# A Nanobody Against a YbaB/EbfC DNA-Binding Family Protein from Pilimelia

Target, a YbaB/EbfC DNA-binding family protein from Pilimelia (possibly one domain of it): MRSSGGRDADRALAARVDGTYARFQRIREGAEALRRELSSLRVSVSSPDACVRATVDARGRLVDLHLDGSRCVGIDPAILARLITATVGEAAAQATAQVRSHVAAQLPESPAAPDLLADGDASGLLGRYAPGGPHSAGGRP

Starting design, a nanobody numbered sequentially along its chain: DVQLQASGGGSVQAGGSLRLSCVASQNDISDYILGWYRQVPGSQRERVALIFGSHTAYAGSVEGRFTISRDNAKNSIYLQMNNLKPEDSAVYYCRAFNFGDYWGQGTQVTVSS

Folding the sequences together gives this model.
Amino acid sequence: MRSSGGRDADRALAARVDGTYARFQRIREGAEALRRELSSLRVSVSSPDACVRATVDARGRLVDLHLDGSRCVGIDPAILARLITATVGEAAAQATAQVRSHVAAQLPESPAAPDLLADGDASGLLGRYAPGGPHSAGGRP
Amino acid sequence: DVQLQASGGGSVQAGGSLRLSCVASQNDISDYILGWYRQVPGSQRERVALIFGSHTAYAGSVEGRFTISRDNAKNSIYLQMNNLKPEDSAVYYCRAFNFGDYWGQGTQVTVSS
């Protein structure tokens, strides 16, 4: 029994290396799928009177703004500016919620997932998993 | 979050007046767009009046008859409705909007011929 211990130890080490590699590949594939989903994510919100419609991406960046001319008639420009700002903010909040849902679905085993969303947006996650990009999640005062 | 309580609805004859009130639960609502909306059954809510700082806006159908105002000491907004018409009959809602969207419960206004 002892004479086979060296080959058993070698097989056990190879199995651990293979298992670690497989686990790493599943995490990487999940992160890549997540990146693809987030890079195409678009969230649209309309103001309750449908005067303003804002669309943001996963980072909360404004990618489209539509003002319905007939529904915006008679609105003071300062009020309209505030309405736009509020609608964009709502769209960004909804985008953050959808990003958190996608992260939970694709990276449920990642211990870093809660930390990646600590700022309430996807900027750290996209920077951390971007091709060729430096790790940006550690930025602090 | 902002909680809004609307009041002041009731029944009046055409040509009469009503004043609606809406009390907000937070002192910092000055950064919100505050407003009044109304809804007739089977229709979408429509904007009646908005206020932000010194700026106001009115629907064309109520301009000259309705006045929106704010009392910072009471953390309240008001809608003074004069020369009421039967078509002004609706449930009136106050609203505070910024990065969140908050509505009061409705108050019924009924204007009889």

The structures and outcomes below are all computed by a structure prediction model, and none has been checked by experiment.

1. Step 1 makes three swaps in the starting nanobody: A57M in CDR2, and N98Y and D101S in CDR3. The set scores level with the start, so the starting design stays the best so far. A57M replaces a very small side chain with a long, flexible hydrophobic one, N98Y brings in an aromatic ring, and D101S removes a negative charge. Neither design has a trustworthy modelled position on the target, so no contact can be used to explain the result.

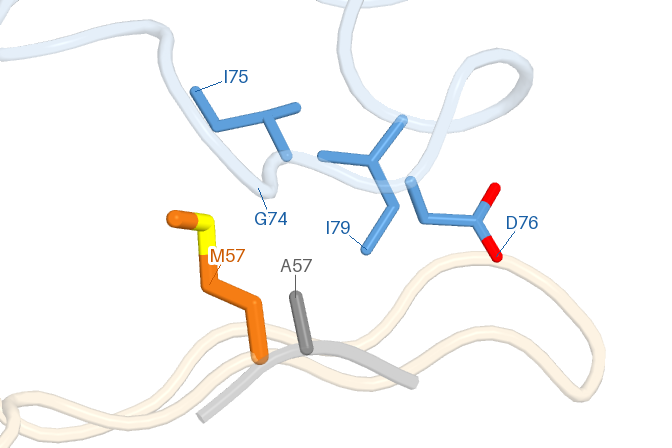
A57M on the binder, with the old side chain in gray, the new one in orange, and target residues G74, I75, D76 and I79 in blue. In every panel, a dashed line is a polar contact in that particular model; the description keeps to bonds found in a majority of the models.

2. Step 2 returns to the starting design and tries D31Q in CDR1 with H55V and A57S in CDR2. Predicted binding is essentially unchanged, and the start is kept. D31Q trades a charge for a neutral polar group, H55V trades a polar ring for a small hydrophobic side chain, and A57S adds a hydroxyl. The placement on the target is again too uncertain to say what any of these residues touches.

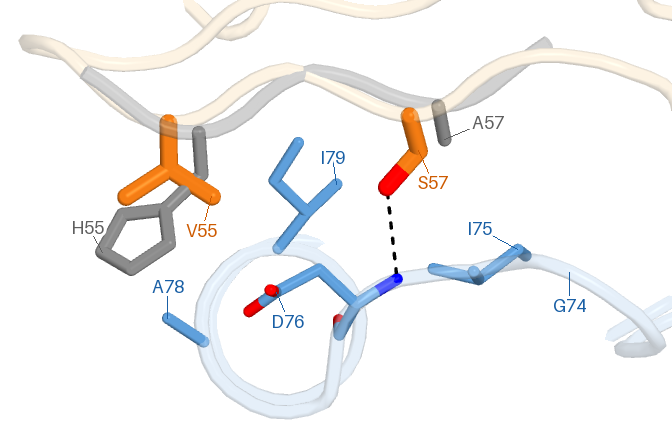
H55V and A57S on the binder, near target residues G74, I75, D76, A78 and I79.

3. Step 3 pairs I33F in CDR1 with F99I in CDR3, again on the starting design. The pair scores below it and is not carried forward. One swap adds an aromatic ring and the other removes one, so hydrophobic character is kept at both positions while its shape changes. Without a dependable pose, the contacts cannot show which swap matters.

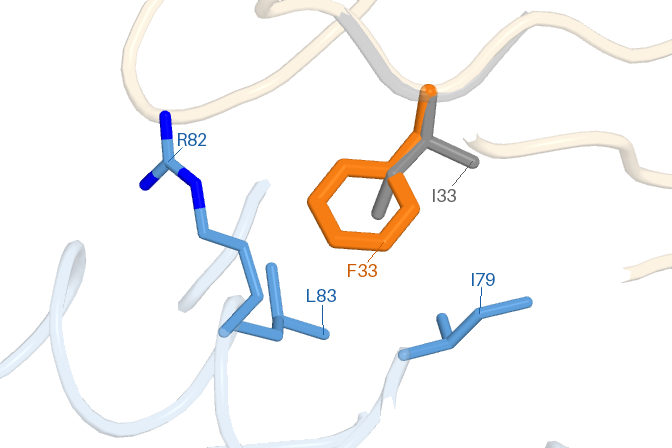
I33F, with the old binder laid onto the new pose, near target residues I79, R82 and L83.

4. Step 4 combines I33L in CDR1, H55K in CDR2 and D101P in CDR3. This set scores above the start and becomes the best design so far. It also has contacts that can be read: L33 packs against the target's R82 and L83, while K55 lies against D76 and I79 and forms a salt bridge, a pairing of opposite charges, with D76. P101 has no lasting contact. A positive side chain beside the target's negative D76 is a likely help, but the three swaps arrive together and their shares cannot be separated.

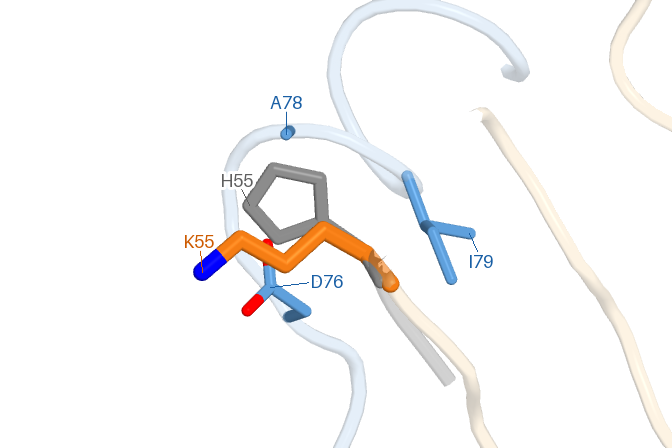
H55K on the binder, near target residues D76, A78 and I79.

5. Step 5 changes the new best at three positions: L33V in CDR1, F52Y in CDR2 and N98K in CDR3. The modelled interaction gets weaker, and the design from step 4 is retained. V33 still reaches R82 and gains I79, but loses L83. Y52 keeps F52's contact with R82 and adds A78 and I79. N98 has only light contact with R82, T85 and A86, and K98 keeps just the last. The shorter valine may fill the space at position 33 less well, though the other two swaps could also contribute.

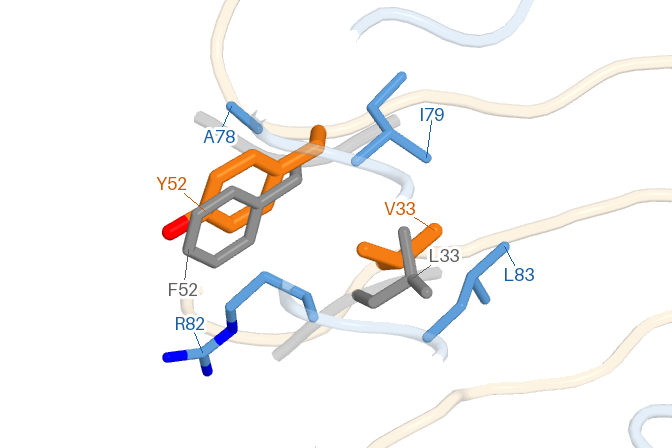
L33V and F52Y on the binder, near target residues A78, I79, R82 and L83.

6. Step 6 tries L50N in CDR2 with F97L and F99D in CDR3. Predicted affinity falls sharply, and the set is dropped. Before the swaps, L50 packs on the target's I79 and F97 covers P48, L83 and A86, while F99 has no stable partner. Afterwards the model no longer places the binder confidently. Polar asparagine is a poor match for hydrophobic I79, which may be part of the problem, but the step does not separate it from the two CDR3 swaps.

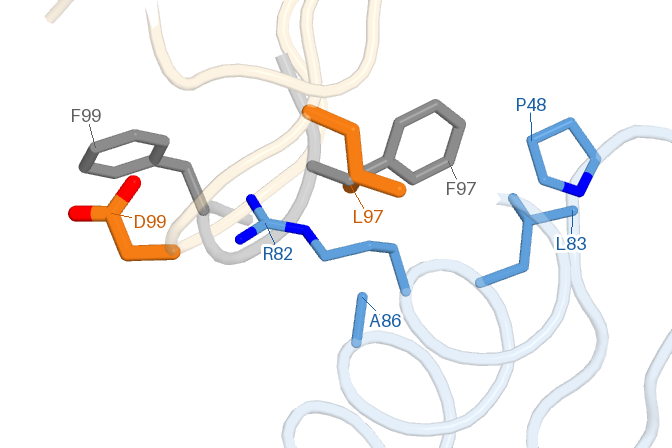
F97L and F99D on the binder, near target residues P48, R82, L83 and A86.

7. Step 7 brings A57S in CDR2 together with F99M in CDR3. The pair scores above the design from step 4 and replaces it as the best so far. A57 only grazes G74, I75 and I79, whereas the side chain of S57 hydrogen-bonds to the backbone of D76. Residue 99 has no steady contact as either phenylalanine or methionine. The new hydrogen bond is the clearest visible change and a reasonable partial explanation, although F99M could have an effect that the contacts do not show.

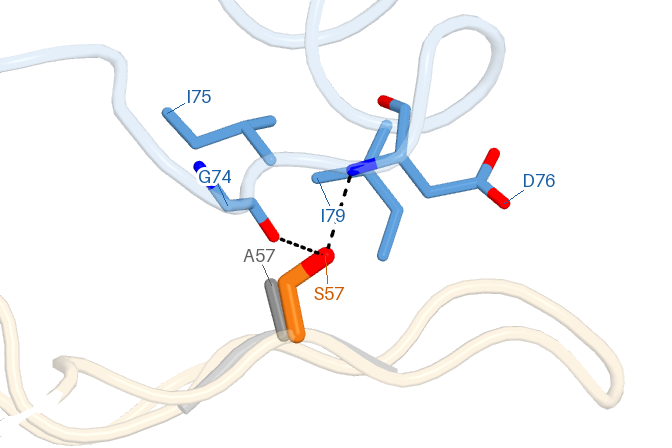
A57S on the binder, near target residues G74, I75, D76 and I79.

8. Step 8 applies F52W in CDR2 and F97Q and N98K in CDR3. Predicted binding is weaker, so the design from step 7 stays in place. W52 keeps the contact with R82. Q97 gives up P48 and L83 but stays on A86, with hydrogen bonds to that residue's backbone and to E90. K98 makes a backbone hydrogen bond to R82, and nearby R95 and M99 gain packing on P48 and G89. With so many contacts gained, the contact list does not explain the lower score.

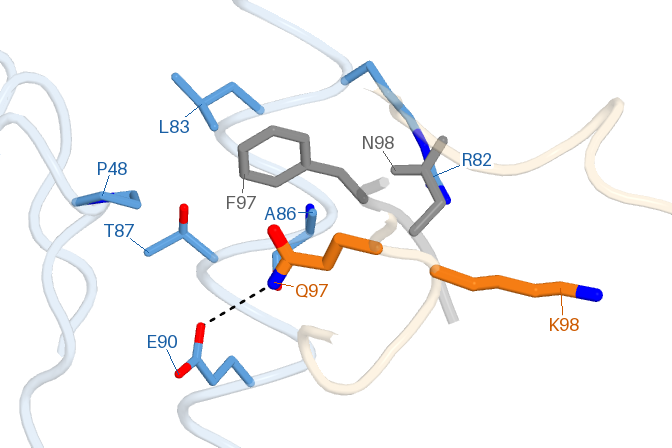
F97Q and N98K on the binder, near target residues P48, R82, L83, A86, T87 and E90.

9. Step 9 tests L33V in CDR1, F52Y in CDR2 and F97I in CDR3. The variant scores below the best design so far and is set aside. L33 packs on I79, R82 and L83, but V33 holds only R82. I97 keeps P48 and L83 and loses A86. Y52 moves the other way, adding I79 and a hydrogen bond to R82. The likeliest cost is the hydrophobic cover lost as positions 33 and 97 become smaller, which the gains at 52 do not appear to repay.

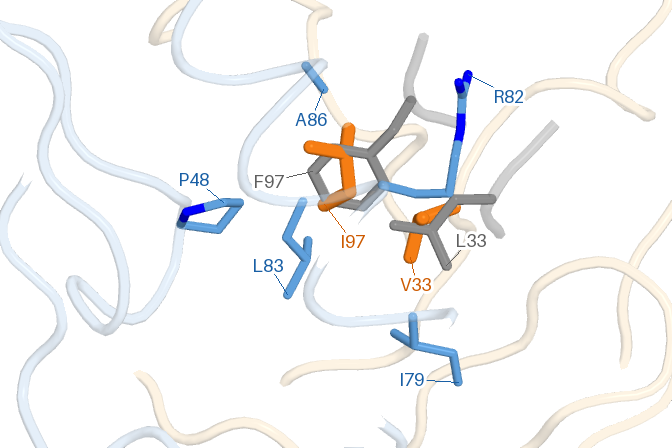
F97I and L33V on the binder, near target residues P48, I79, R82, L83 and A86.

10. Step 10 makes all its swaps in CDR2: L50F, F52L and S57Q. The modelled interaction weakens, and the step 7 design is kept. On paper the new side chains do well: F50 still packs on I79, L52 reaches A78 and I79 as well as R82, and Q57 hydrogen-bonds to the backbones of G74 and D76 while packing on I75. D31 also gains a backbone hydrogen bond to R82. Yet K55 shifts onto A78 and loses its packing on D76 and I79. Disturbing that lysine may outweigh the added contacts.

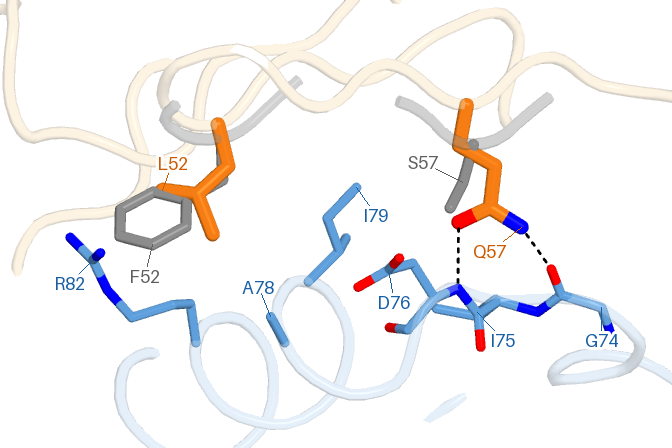
S57Q and F52L on the binder, near target residues G74, I75, D76, A78, I79 and R82.

11. Step 11 introduces L50M and F52W in CDR2 and P101Q in CDR3. There is no clear change in predicted affinity, so the best design so far stands. M50 packs on I79 as L50 does, and W52 packs on R82 as F52 does. P101 merely brushes E90, while Q101 packs on it and forms a hydrogen bond. Methionine and leucine are both hydrophobic and similar in size, which fits the preserved contact at position 50; the extra polar contact at 101 brings no visible benefit.

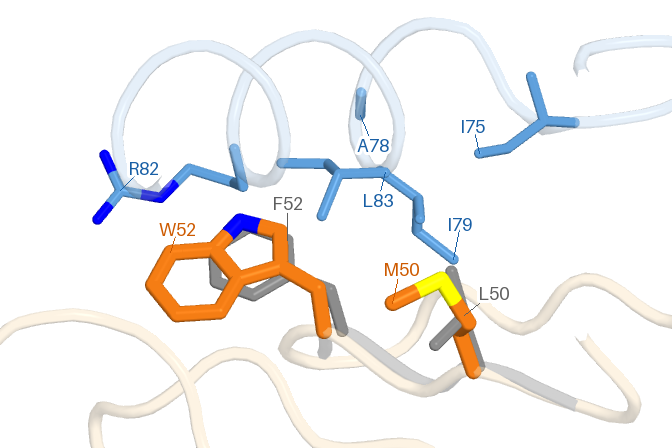
F52W and L50M on the binder, near target residues I75, A78, I79, R82 and L83.

12. Step 12 tries F52E and K55Y in CDR2 with N98D in CDR3. The result scores below the best design so far, which remains unchanged. E52 still packs on R82 and adds a salt bridge with it, D98 packs on A86, and S57 gains contact with I79. Y55 covers A78 and I79 but loses both the packing and the salt bridge that K55 makes with D76. Losing the positive charge beside D76 is a plausible cost, even with a new charge pair formed at R82.

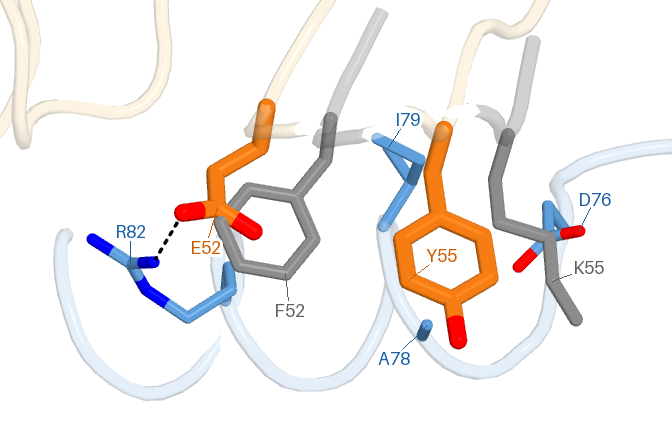
K55Y and F52E on the binder, near target residues D76, A78, I79 and R82.

13. Step 13 swaps K55E and S57I in CDR2 and R95Q in CDR3. The variant scores far below the best design so far and is discarded. Three polar links are at stake: K55 with D76, S57 with the backbone of D76, and R95 with E90 through a salt bridge. None can be traced in the variant, whose position on the target is no longer predicted with confidence. K55E puts a negative charge where D76 is already negative, so repulsion is a likely contributor, though not an isolated one.

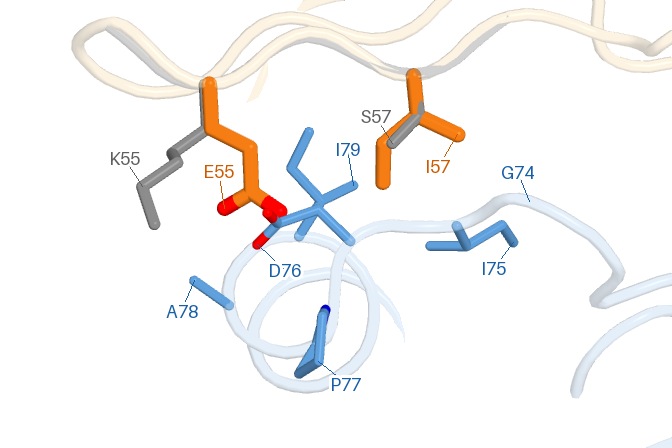
S57I and K55E, with the variant laid onto the earlier design's pose, near target residues G74, I75, D76, P77, A78 and I79.

14. Step 14 places three branched hydrophobic residues in CDR2: L50V, F52V and S57I. Predicted binding is much weaker, and the design from step 7 is kept. Here L50 packs on I79, F52 on R82, and S57 hydrogen-bonds to the backbone of D76; the variant has no reliable pose in which to look for replacements. Isoleucine's side chain cannot form the hydrogen bond that serine does, which may contribute alongside the two smaller valines.

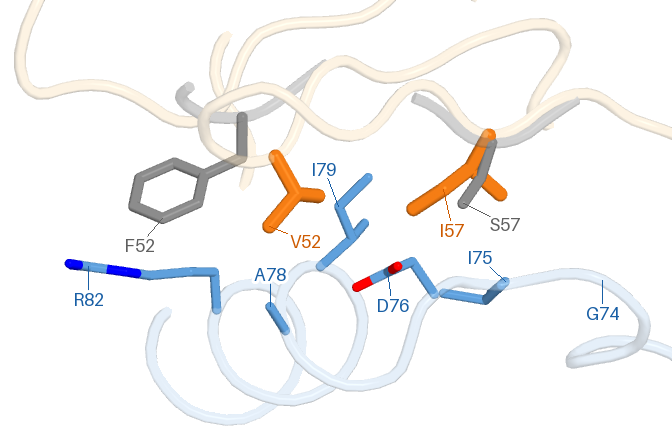
S57I and F52V, with the variant laid onto the earlier design's pose, near target residues G74, I75, D76, A78, I79 and R82.

15. Step 15 combines F52Q and T56I in CDR2 with R95W in CDR3. It scores about level with the best design so far, which is retained. Q52 still packs on R82, and I56 touches D76 and I79 as lightly as T56 does. W95 gives up R95's salt bridge with E90 and packs on P48 and L83, while F97 loses those same two residues and gains a backbone hydrogen bond to R82. One hydrophobic aromatic residue seems to stand in for another, which fits the even result.

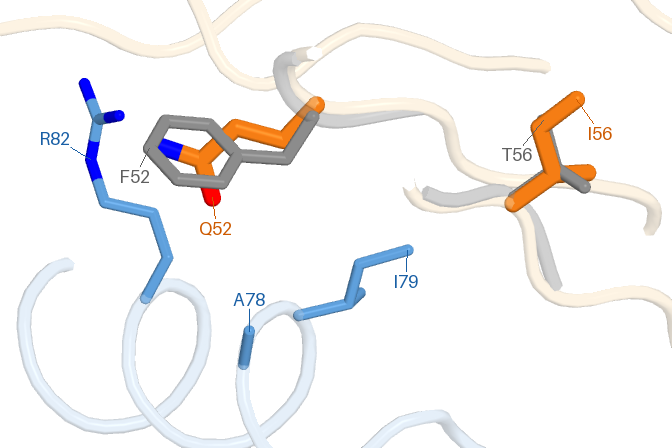
F52Q and T56I on the binder, near target residues A78, I79 and R82.

16. Step 16 joins F52W in CDR2 with R95T and F97Q in CDR3. Predicted affinity rises, and this becomes the best design so far. W52 packs on A78 as well as R82. T95 loses the salt bridge with E90 and finds no steady partner, and Q97 keeps P48 but not L83 or A86. Nearby, M99 now packs on G89, and G100 forms a backbone-to-backbone hydrogen bond with A86. The wider reach of W52 and the closer fit of the CDR3 tip may offset the losses. F52W and F97Q also appear in step 8, which scores lower with N98K in place of R95T, so the effect depends on the combination.

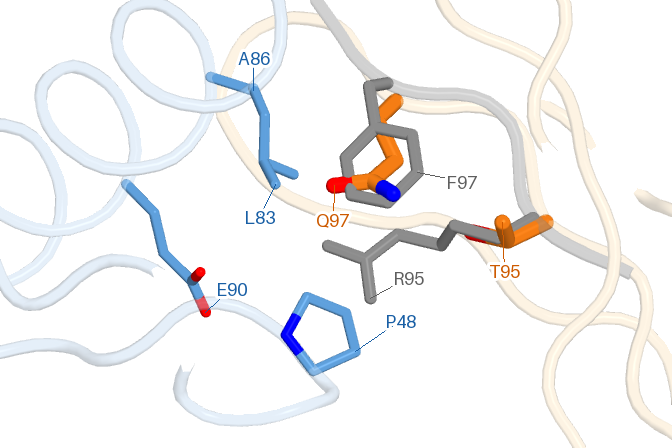
F97Q and R95T on the binder, near target residues P48, L83, A86 and E90.

17. Step 17 alters the new best with I29L and S30D in CDR1 and N98K in CDR3. The score barely moves, and the design from step 16 is kept. Residues 29 and 30 have no steady target contact before or after. N98 lightly touches R82, T85 and A86, and K98 keeps the last two. In the framework, Q44 gains a hydrogen bond to R71 while R45 loses its packing on P48. Swaps at positions with so little contact would be expected to matter little.

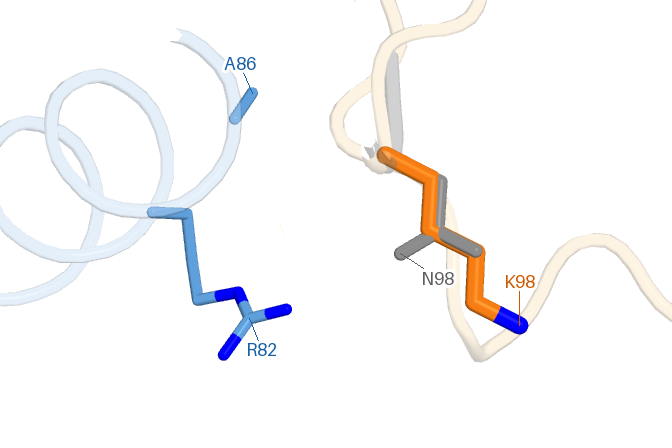
N98K on the binder, near target residues R82 and A86.

18. Step 18 tests L33S in CDR1, S57Y in CDR2 and P101T in CDR3. The modelled interaction becomes far weaker, and the variant is not carried forward. S33 keeps R82 but loses L83. Y57 packs on G74 and I75 without S57's hydrogen bond to D76. T101 exchanges packing on P48 for a backbone hydrogen bond to E90. K55 gains a salt bridge with D76 and Q97 moves from P48 to A86, but M99 loses G89 and G100 loses its hydrogen bond with A86. Small, polar serine is a weak substitute for leucine against L83, one likely factor among several.

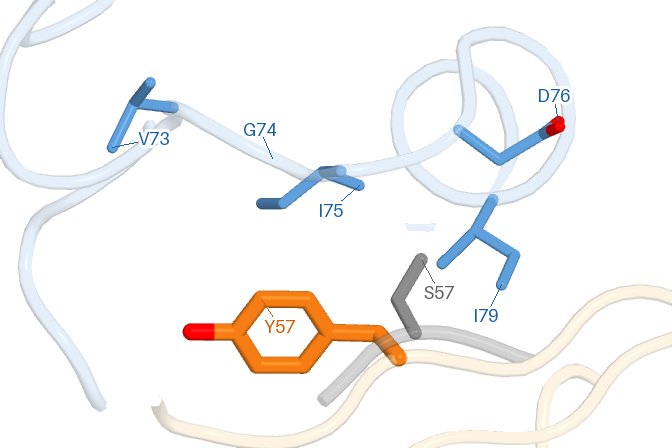
S57Y on the binder, near target residues V73, G74, I75, D76 and I79.

The best design overall is the one from step 16, which scores far above the start, with a predicted interface of moderate confidence. It carries I33L, F52W, H55K, A57S, R95T, F97Q, F99M and D101P: DVQLQASGGGSVQAGGSLRLSCVASQNDISDYLLGWYRQVPGSQRERVALIWGSKTSYAGSVEGRFTISRDNAKNSIYLQMNNLKPEDSAVYYCTAQNMGPYWGQGTQVTVSS

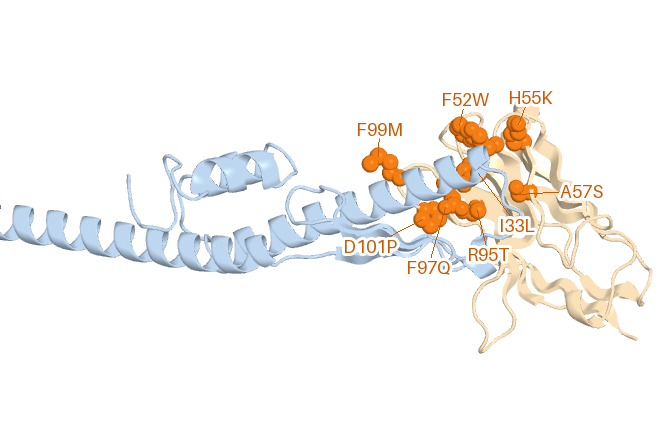
The whole final complex, with the target in pale blue, the binder in pale orange, and the side chains that differ from the start as orange spheres.

What this target wants, as far as the predictions go, is a hydrophobic core with a few well-placed polar contacts around it. At binder position 33, they favor leucine against R82 and L83; sets with valine, serine or phenylalanine there all score lower. Position 50 suits a hydrophobic side chain of leucine's size against I79, and methionine holds level. Position 52 is more forgiving: it rests on R82, and tryptophan belongs to the best design, while glutamine and phenylalanine also serve.

Near the target's D76, the predictions favor lysine at 55 and serine at 57. Glutamate or tyrosine at 55, and isoleucine, tyrosine or glutamine at 57, appear only in sets that lose ground. Extra hydrogen bonds alone are no guarantee, as glutamine at 57 shows.

In CDR3, the best combination has glutamine at 97 and proline at 101 on P48, methionine at 99 on G89, and G100 bonded to A86. Position 95 accepts threonine or tryptophan, so its salt bridge with E90 looks dispensable. Lysine at 98 never accompanies a gain. The framework also contributes: Y37, R45 and W103 pack on P48, and R47 forms a salt bridge with D49, though none of these four is tested by a swap.

The main things to avoid are a negative charge facing D76, polar or undersized side chains at 33 and 50, and bulk at 57 that costs serine's hydrogen bond. Because every swap is tried in company, these are leanings rather than isolated effects.